Scientist: A phenylalanine on a helix of our target, a transposase family protein, lies against the starting nanobody's CDR2. Both chains are numbered sequentially, without an antibody scheme.

Target: MINNVERIKKLKEENYQKIFGIKKNTFDKMLKLLNESYRIEHLRGGHPPKLSVLDRLVIMLSYYRDYRTMENIAFEYGVAKSTICECVKWVENILIKSEEFSLPKKGNLSGTLR

Starting nanobody: QVQLVESGGGLVQPGGRLRLSCAASGFDDPRPNYQWYRQSPGTERELVAAINIERDRTDYGDSVKGRFTISRDNAKTTVYLEMNSLKPEDTATYYCSATEGFFLYWGRGTQVTVSS

Predicted structure:
């Protein structure tokens, strides 16, 4: 299973723009909002999810930032493609409702790497 | 510096075979996850095949399943794509990619053309 907690610990602030297309401060604000939304949705506790809130944010930003398909992301995380699709929608809906962030458009215009 | 260099592309007739190679260098750990993608002009880049850090786990796009095989040289950082029963719709630029942590790396691509 992917360990994004350890990966984030090693990620230098200067690389957030390159990796996620946003600054670390913005990333942290998004994560804080998503964690609060998750906590409210799961006030009764329950079984830990397979994809953490951090995982979901990383997945959404990666999907919009680079040319990876949802199929490839699902393979990497060991989940169904539909789980990745739901994850991206969940993050998008919360960020849109907050009106604090502009969501990136999926870059599809050239297929050239950056 | 990380480099991915594809080779083995070319012109082949329908029903033919090709083997693509991706020579990978410059990784701190020689066990990144590898993928093959392809793209035709005017289309989105499409996942063709993937092999993760545990080399026994592979995945394929629906249109190539059963015809293409991804593999890795255990002694070296070379990734292969064996392409059998090639069709005109397989014509594309094929890209090797590798994931190490959050970093995604791409090769420059190699052209595969399936035509009589």
């Amino acid at each position: 299973m992917i360990n994004n907690v350890e990966r984030i610990k090693k990620l230098k602030e200067e690389n957030y723009q390159k990796i996620f297309g946003i600054k670390k401060n913005t990333f942290d604000k998004m994560l804080k909002l998503l964690n609060e939304s998750y906590r409210i949705e799961h006030l009764r506790g329950g079984h830990p999810p397979k994809l953490s809130v951090l995982d979901r944010l990383v997945i959404m930003l990666s999907y919009y930032r680079d040319y990876r398909t949802m199929e490839n992301i699902a393979f990497e995380y060991g989940v169904a493609k539909s789980t990745i699709c739901e994850c991206v929608k969940w993050v998008e809906n919360i960020l849109i409702k907050s009106e604090e962030f502009s969501l990136p458009k999926k870059g599809n215009l050239s297929g050239t790497l950056r | 510096q990380v480099q991915l260099v594809e080779s083995g592309g070319g012109l082949v007739q329908p029903g033919g075979r090709l083997r693509l190679s991706c020579a990978a260098s410059g990784f701190d750990d020689p066990r990144p996850n590898y993928q093959w993608y392809r793209q035709s002009p005017g289309t989105e880049r499409e996942l063709v095949a993937a092999i993760n850090i545990e080399r026994d786990r592979t995945d394929y796009g629906d249109s190539v399943k059963g015809r293409f095989t991804i593999s890795r040289d255990n002694a070296k950082t070379t990734v292969y794509l064996e392409m059998n029963s090639l069709k005109p719709e397989d014509t594309a630029t094929y890209y090797c990619s590798a994931t190490e942590g959050f970093f995604l790396y791409w090769g420059r691509g190699t052209q595969v053309t399936v035509s009589s």

Colleague: That is target F75. All structures and outcomes here are computed, with no experimental check. Each mutant is compared with the baseline, the best design so far.

Scientist: Take G101S/F102P in CDR3. Binder G101 grazes target R7, while F102 nestles among target N4, R7, I8, L11, I19, F20 and V58. Is the predicted binding tighter or looser?

Colleague: Looser, with no reliable pose. Proline may fill that largely hydrophobic pocket poorly, but either mutation could be responsible.

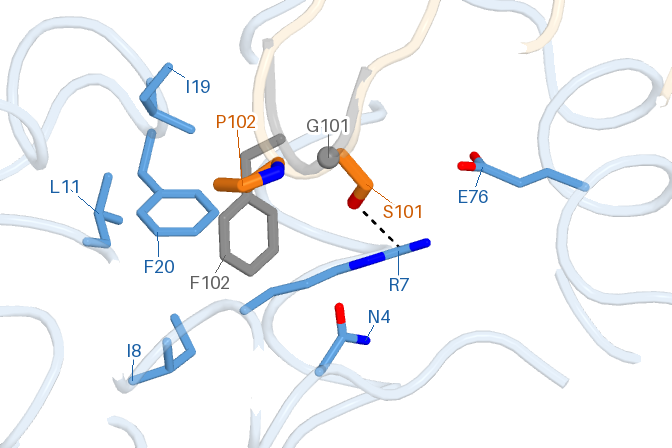
G101S/F102P near target R7, I19 and F20, with old side chains gray, new ones orange and target residues blue. Only one of the repeated predictions is pictured each time, with dashes for its possible hydrogen bonds; the text counts only contacts that most of the models share.

Scientist: Binder F103, also in CDR3, rests on target I19. Is F103R predicted to bind less well?

Colleague: Yes, far less well, and its placement is uncertain. A charged group is probably a poor partner for isoleucine.

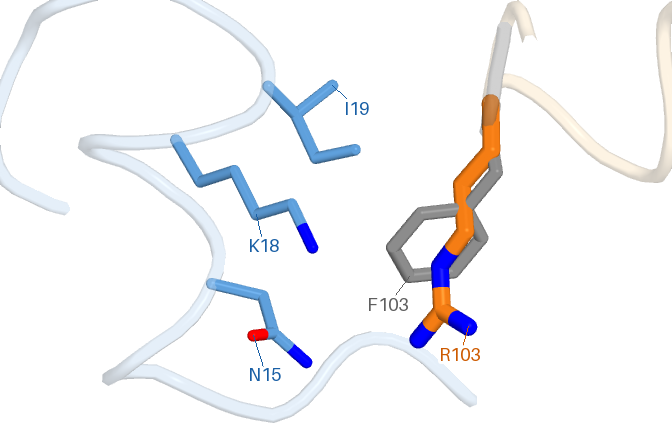
F103R, laid onto the baseline pose, near target N15, K18 and I19.

Scientist: Binder D59 in CDR2 touches target F75. Is the computed effect of D59L enhancing, neutral or detrimental?

Colleague: Enhancing, so D59L enters the baseline. Leucine meets both F75 and E71 on the target. It likely suits the aromatic ring better and removes a negative charge near the glutamate.

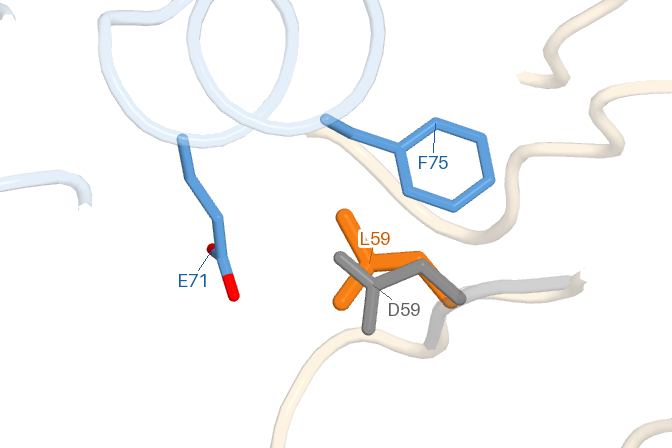
D59L beside target E71 and F75.

Scientist: In CDR2, R57 leans on target F75 and T58 just brushes it. Does R57Y/T58F improve predicted binding?

Colleague: No, it declines. The new rings keep those same contacts, and binder T99 and the G101 backbone gain hydrogen bonds to target E76 and R7, respectively. The contacts don't explain the decline.

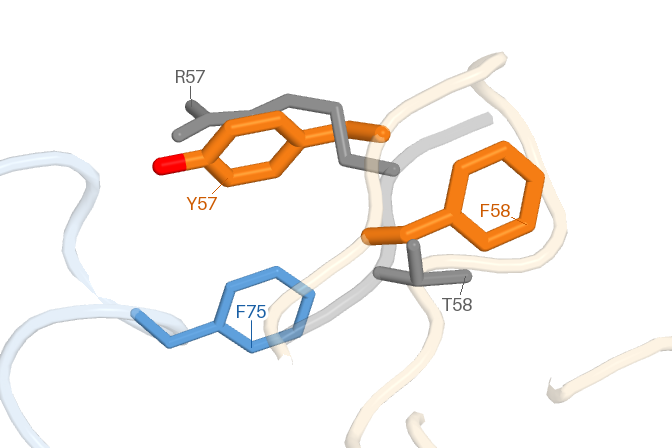
R57Y/T58F beside target F75.

Scientist: I51H/R57F also changes R57, along with CDR2's I51, which hardly reaches target F75. Tighter or looser in the prediction?

Colleague: Much looser, with no dependable pose. Both mutants with a ring at 57 fare worse, but each carries another mutation, so the cause stays open.

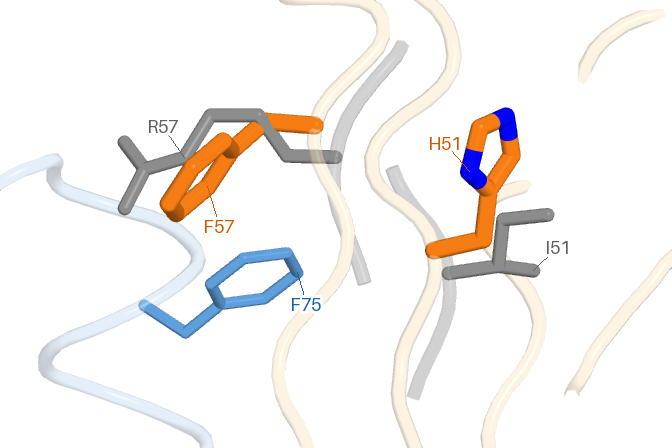
I51H/R57F beside target F75.

Scientist: With L59 present, binder F103 touches target N15 and I19. Is F103R expected to bind less well than this baseline?

Colleague: Yes, less well. Arginine still meets I19 but sits near target K18, and binder L59 loses target E71. Repulsion between the positive charges could explain both F103R results.

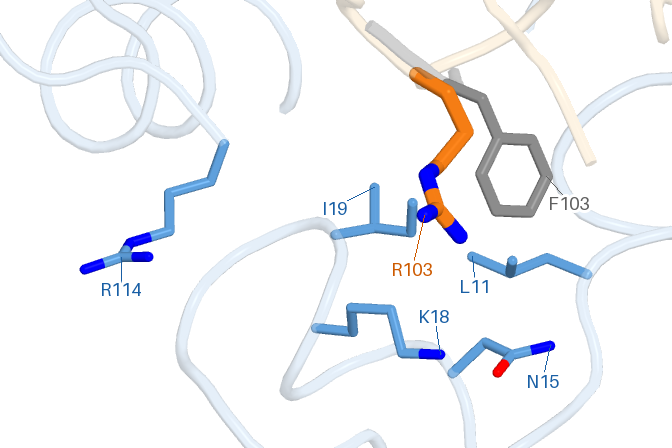
F103R near target N15, K18 and I19.

Scientist: F102V changes only the binder residue in the pocket around target I19 and F20. How would you classify its predicted effect?

Colleague: Detrimental. Valine keeps target R7, L11, I19 and F20 but loses N4, I8 and V58. Its short, branched side chain may not reach far enough in.

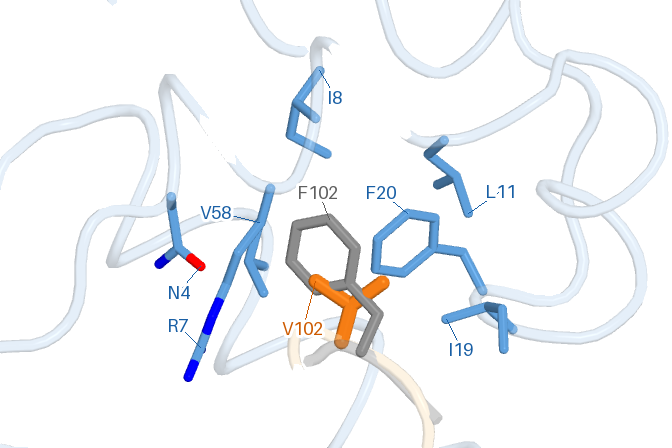
F102V among target R7, L11, I19 and F20.

Scientist: Binder G101 only skims target R7. Does G101K improve modelled binding?

Colleague: No, it weakens. Lysine also only skims R7, and binder L59 loses target E71. The loop may need glycine's flexibility, or tolerate a positive charge near R7 poorly.

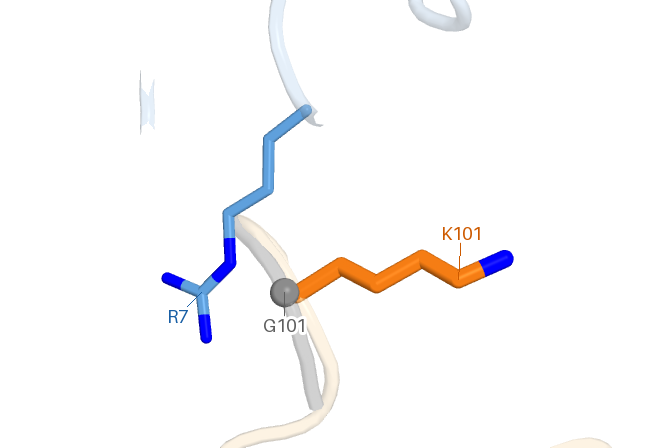
G101K near target R7.

Scientist: Next is A50V/Y105N. CDR2's A50 sits against target F75, while CDR3's Y105 has no consistent partner. Tighter or looser, as computed?

Colleague: Far looser, and no convincing pose emerges. Valine might crowd F75, or losing tyrosine might unsettle CDR3.

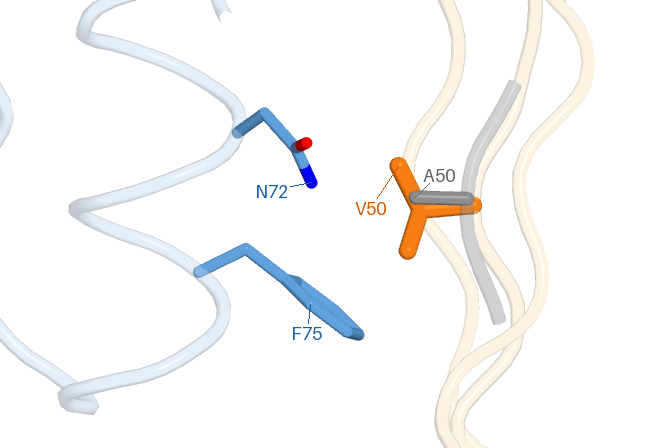
A50V near target N72 and F75.

Scientist: Y105V changes that unpartnered binder tyrosine alone. Is it predicted to bind less well?

Colleague: Yes. Valine finds no steady partner either, while binder F102 loses target N4 and F103 loses target N15. Tyrosine may help position its CDR3 neighbours.

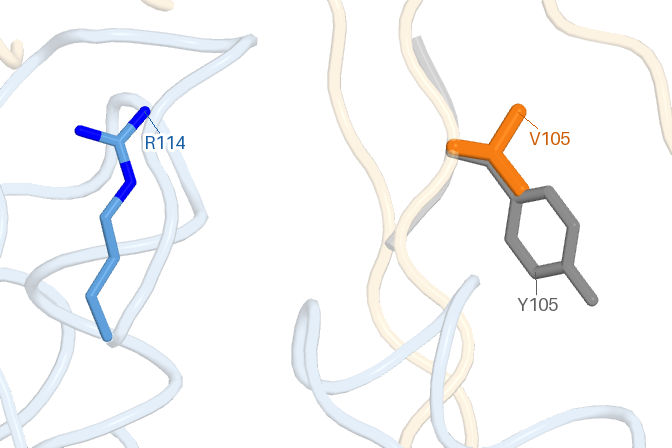
Y105V with target R114.

Scientist: CDR3's T99 lightly touches target R68 and E76, and F102 occupies the pocket. Is T99E/F102W modelled as enhancing, neutral or detrimental?

Colleague: Strongly detrimental, without a trustworthy pose. Tryptophan may be too bulky, or glutamate may repel E76; this mutant cannot separate the two.

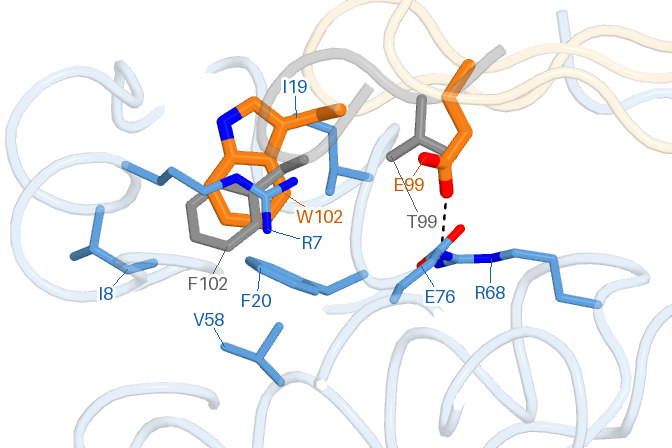
T99E/F102W near target I19, F20, R68 and E76.

Scientist: Binder I51 barely reaches target F75, and CDR3's L104 lies against target D66 and R68. Does I51W/L104F improve predicted binding?

Colleague: Yes, and both join the baseline. W51 remains marginal to F75, and F104 keeps the same partners. A flat ring may lie well against arginine, but neither mutation can be credited alone.

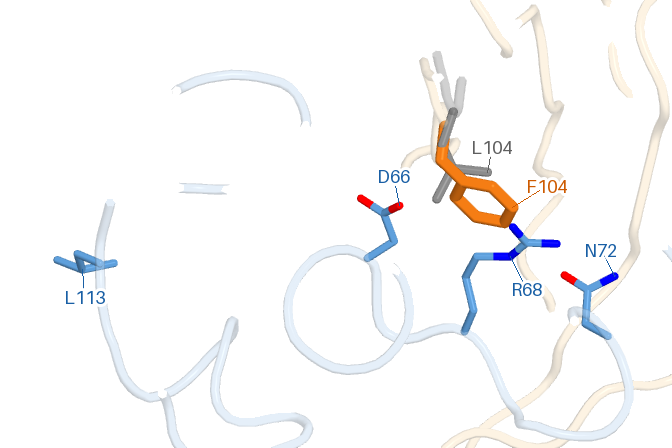
L104F beside target D66 and R68.

Scientist: CDR1's Q35 touches target N72, and F102 now contacts target R7, I8, L11, I19, F20 and V58. Should we expect Q35L/F102Q to be tighter or looser?

Colleague: Much looser, with no settled pose. It puts a polar group in a greasy pocket and a greasy one beside polar N72. Either could be costly.

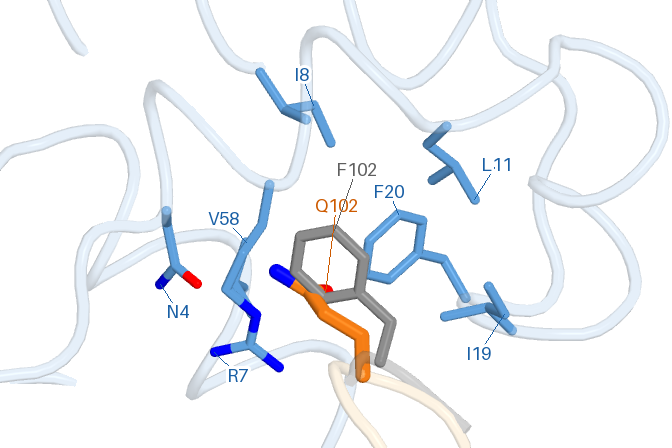
F102Q, laid onto the baseline pose, among target I8, L11, I19 and F20.

Scientist: F102L replaces that same pocket residue on its own. Is it predicted to bind less well?

Colleague: No, better, and it becomes the baseline. Leucine contacts only target R7, I19 and F20, so the contacts don't account for the gain. Perhaps it fits more comfortably than phenylalanine while reaching further than valine, though valine's result comes from an earlier baseline.

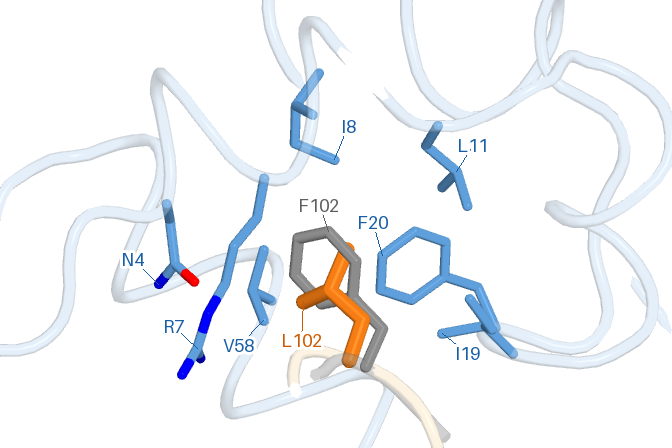
F102L among target R7, I19 and F20.

Scientist: CDR1's N33 has no steady contact with the target. How would you classify N33Q's computed effect?

Colleague: About neutral, so N33 stays. The longer glutamine reaches target F75 and E76. Binder Q35 gains a hydrogen bond to target N72, and binder R55 one to the F75 backbone. Such polar contacts may only replace bonds to water.

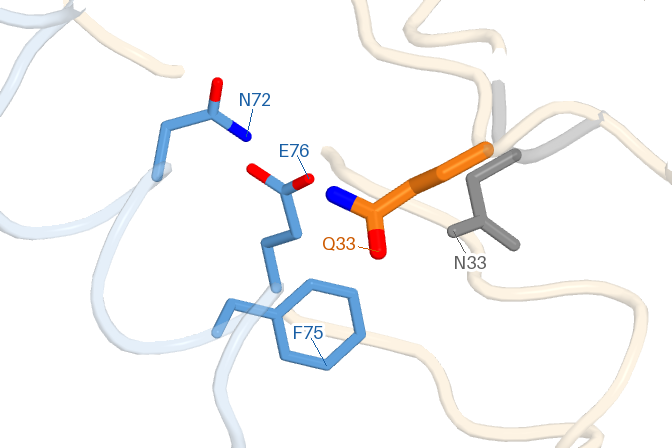
N33Q near target N72, F75 and E76.

Scientist: CDR2's R55 grazes target M1, and binder F104 rests on target D66 and R68. Does R55Y/F104Y improve predicted binding?

Colleague: No, it declines. Y55 hydrogen-bonds to the M1 backbone, Y104 keeps its partners and hydrogen-bonds to target N72, and binder R45 meets target Y67. These additions leave the loss unexplained.

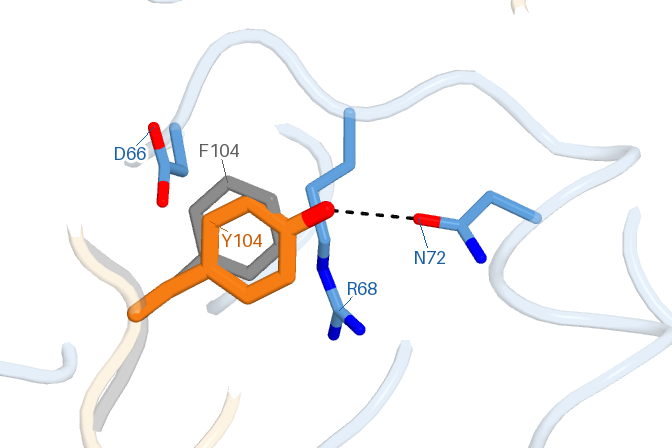
F104Y near target D66, R68 and N72.

Scientist: Which design comes out best overall?

Colleague: The one carrying I51W/D59L/F102L/L104F. It is predicted to bind far better than the start, with moderate confidence in the interface.

Final nanobody: QVQLVESGGGLVQPGGRLRLSCAASGFDDPRPNYQWYRQSPGTERELVAAWNIERDRTLYGDSVKGRFTISRDNAKTTVYLEMNSLKPEDTATYYCSATEGLFFYWGRGTQVTVSS

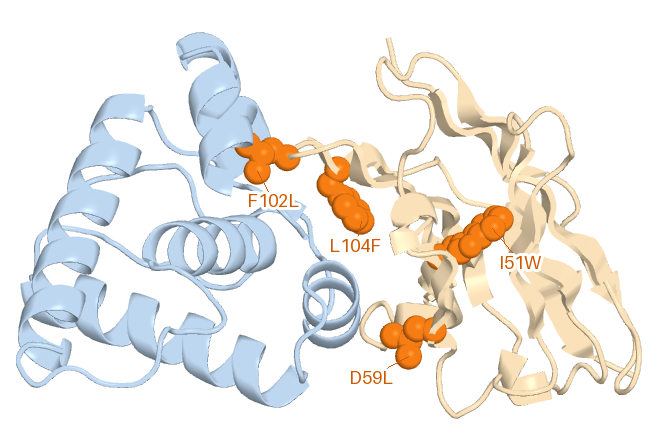
The final complex, with the target pale blue, the binder pale orange and side chains that differ from the start as orange spheres.

Scientist: So what does this target want from a binder?

Colleague: The predictions favor hydrophobic side chains of the right shape. In CDR3, that means leucine at 102 against target R7, I19 and F20, and phenylalanine at 103 against target N15, K18 and I19. Phenylalanine at 104 covers target D66 and R68, though its support is shared with W51. Around target F75, they favor leucine at 59, alongside the original A50, N52 and R57. Binder Q35, Y37 and L47 meet target N72, with Y37 supplying a hydrogen bond, and framework W106 holds the target's D66 backbone and Y67.

They also favor keeping binder G101 and Y105, and avoiding positive charge at 101 or 103 and valine at 102. Proline, tryptophan and glutamine at 102, and rings at 57, are suspect, but appear only in paired mutations. Extra hydrogen bonds alone are no sign of tighter predicted binding.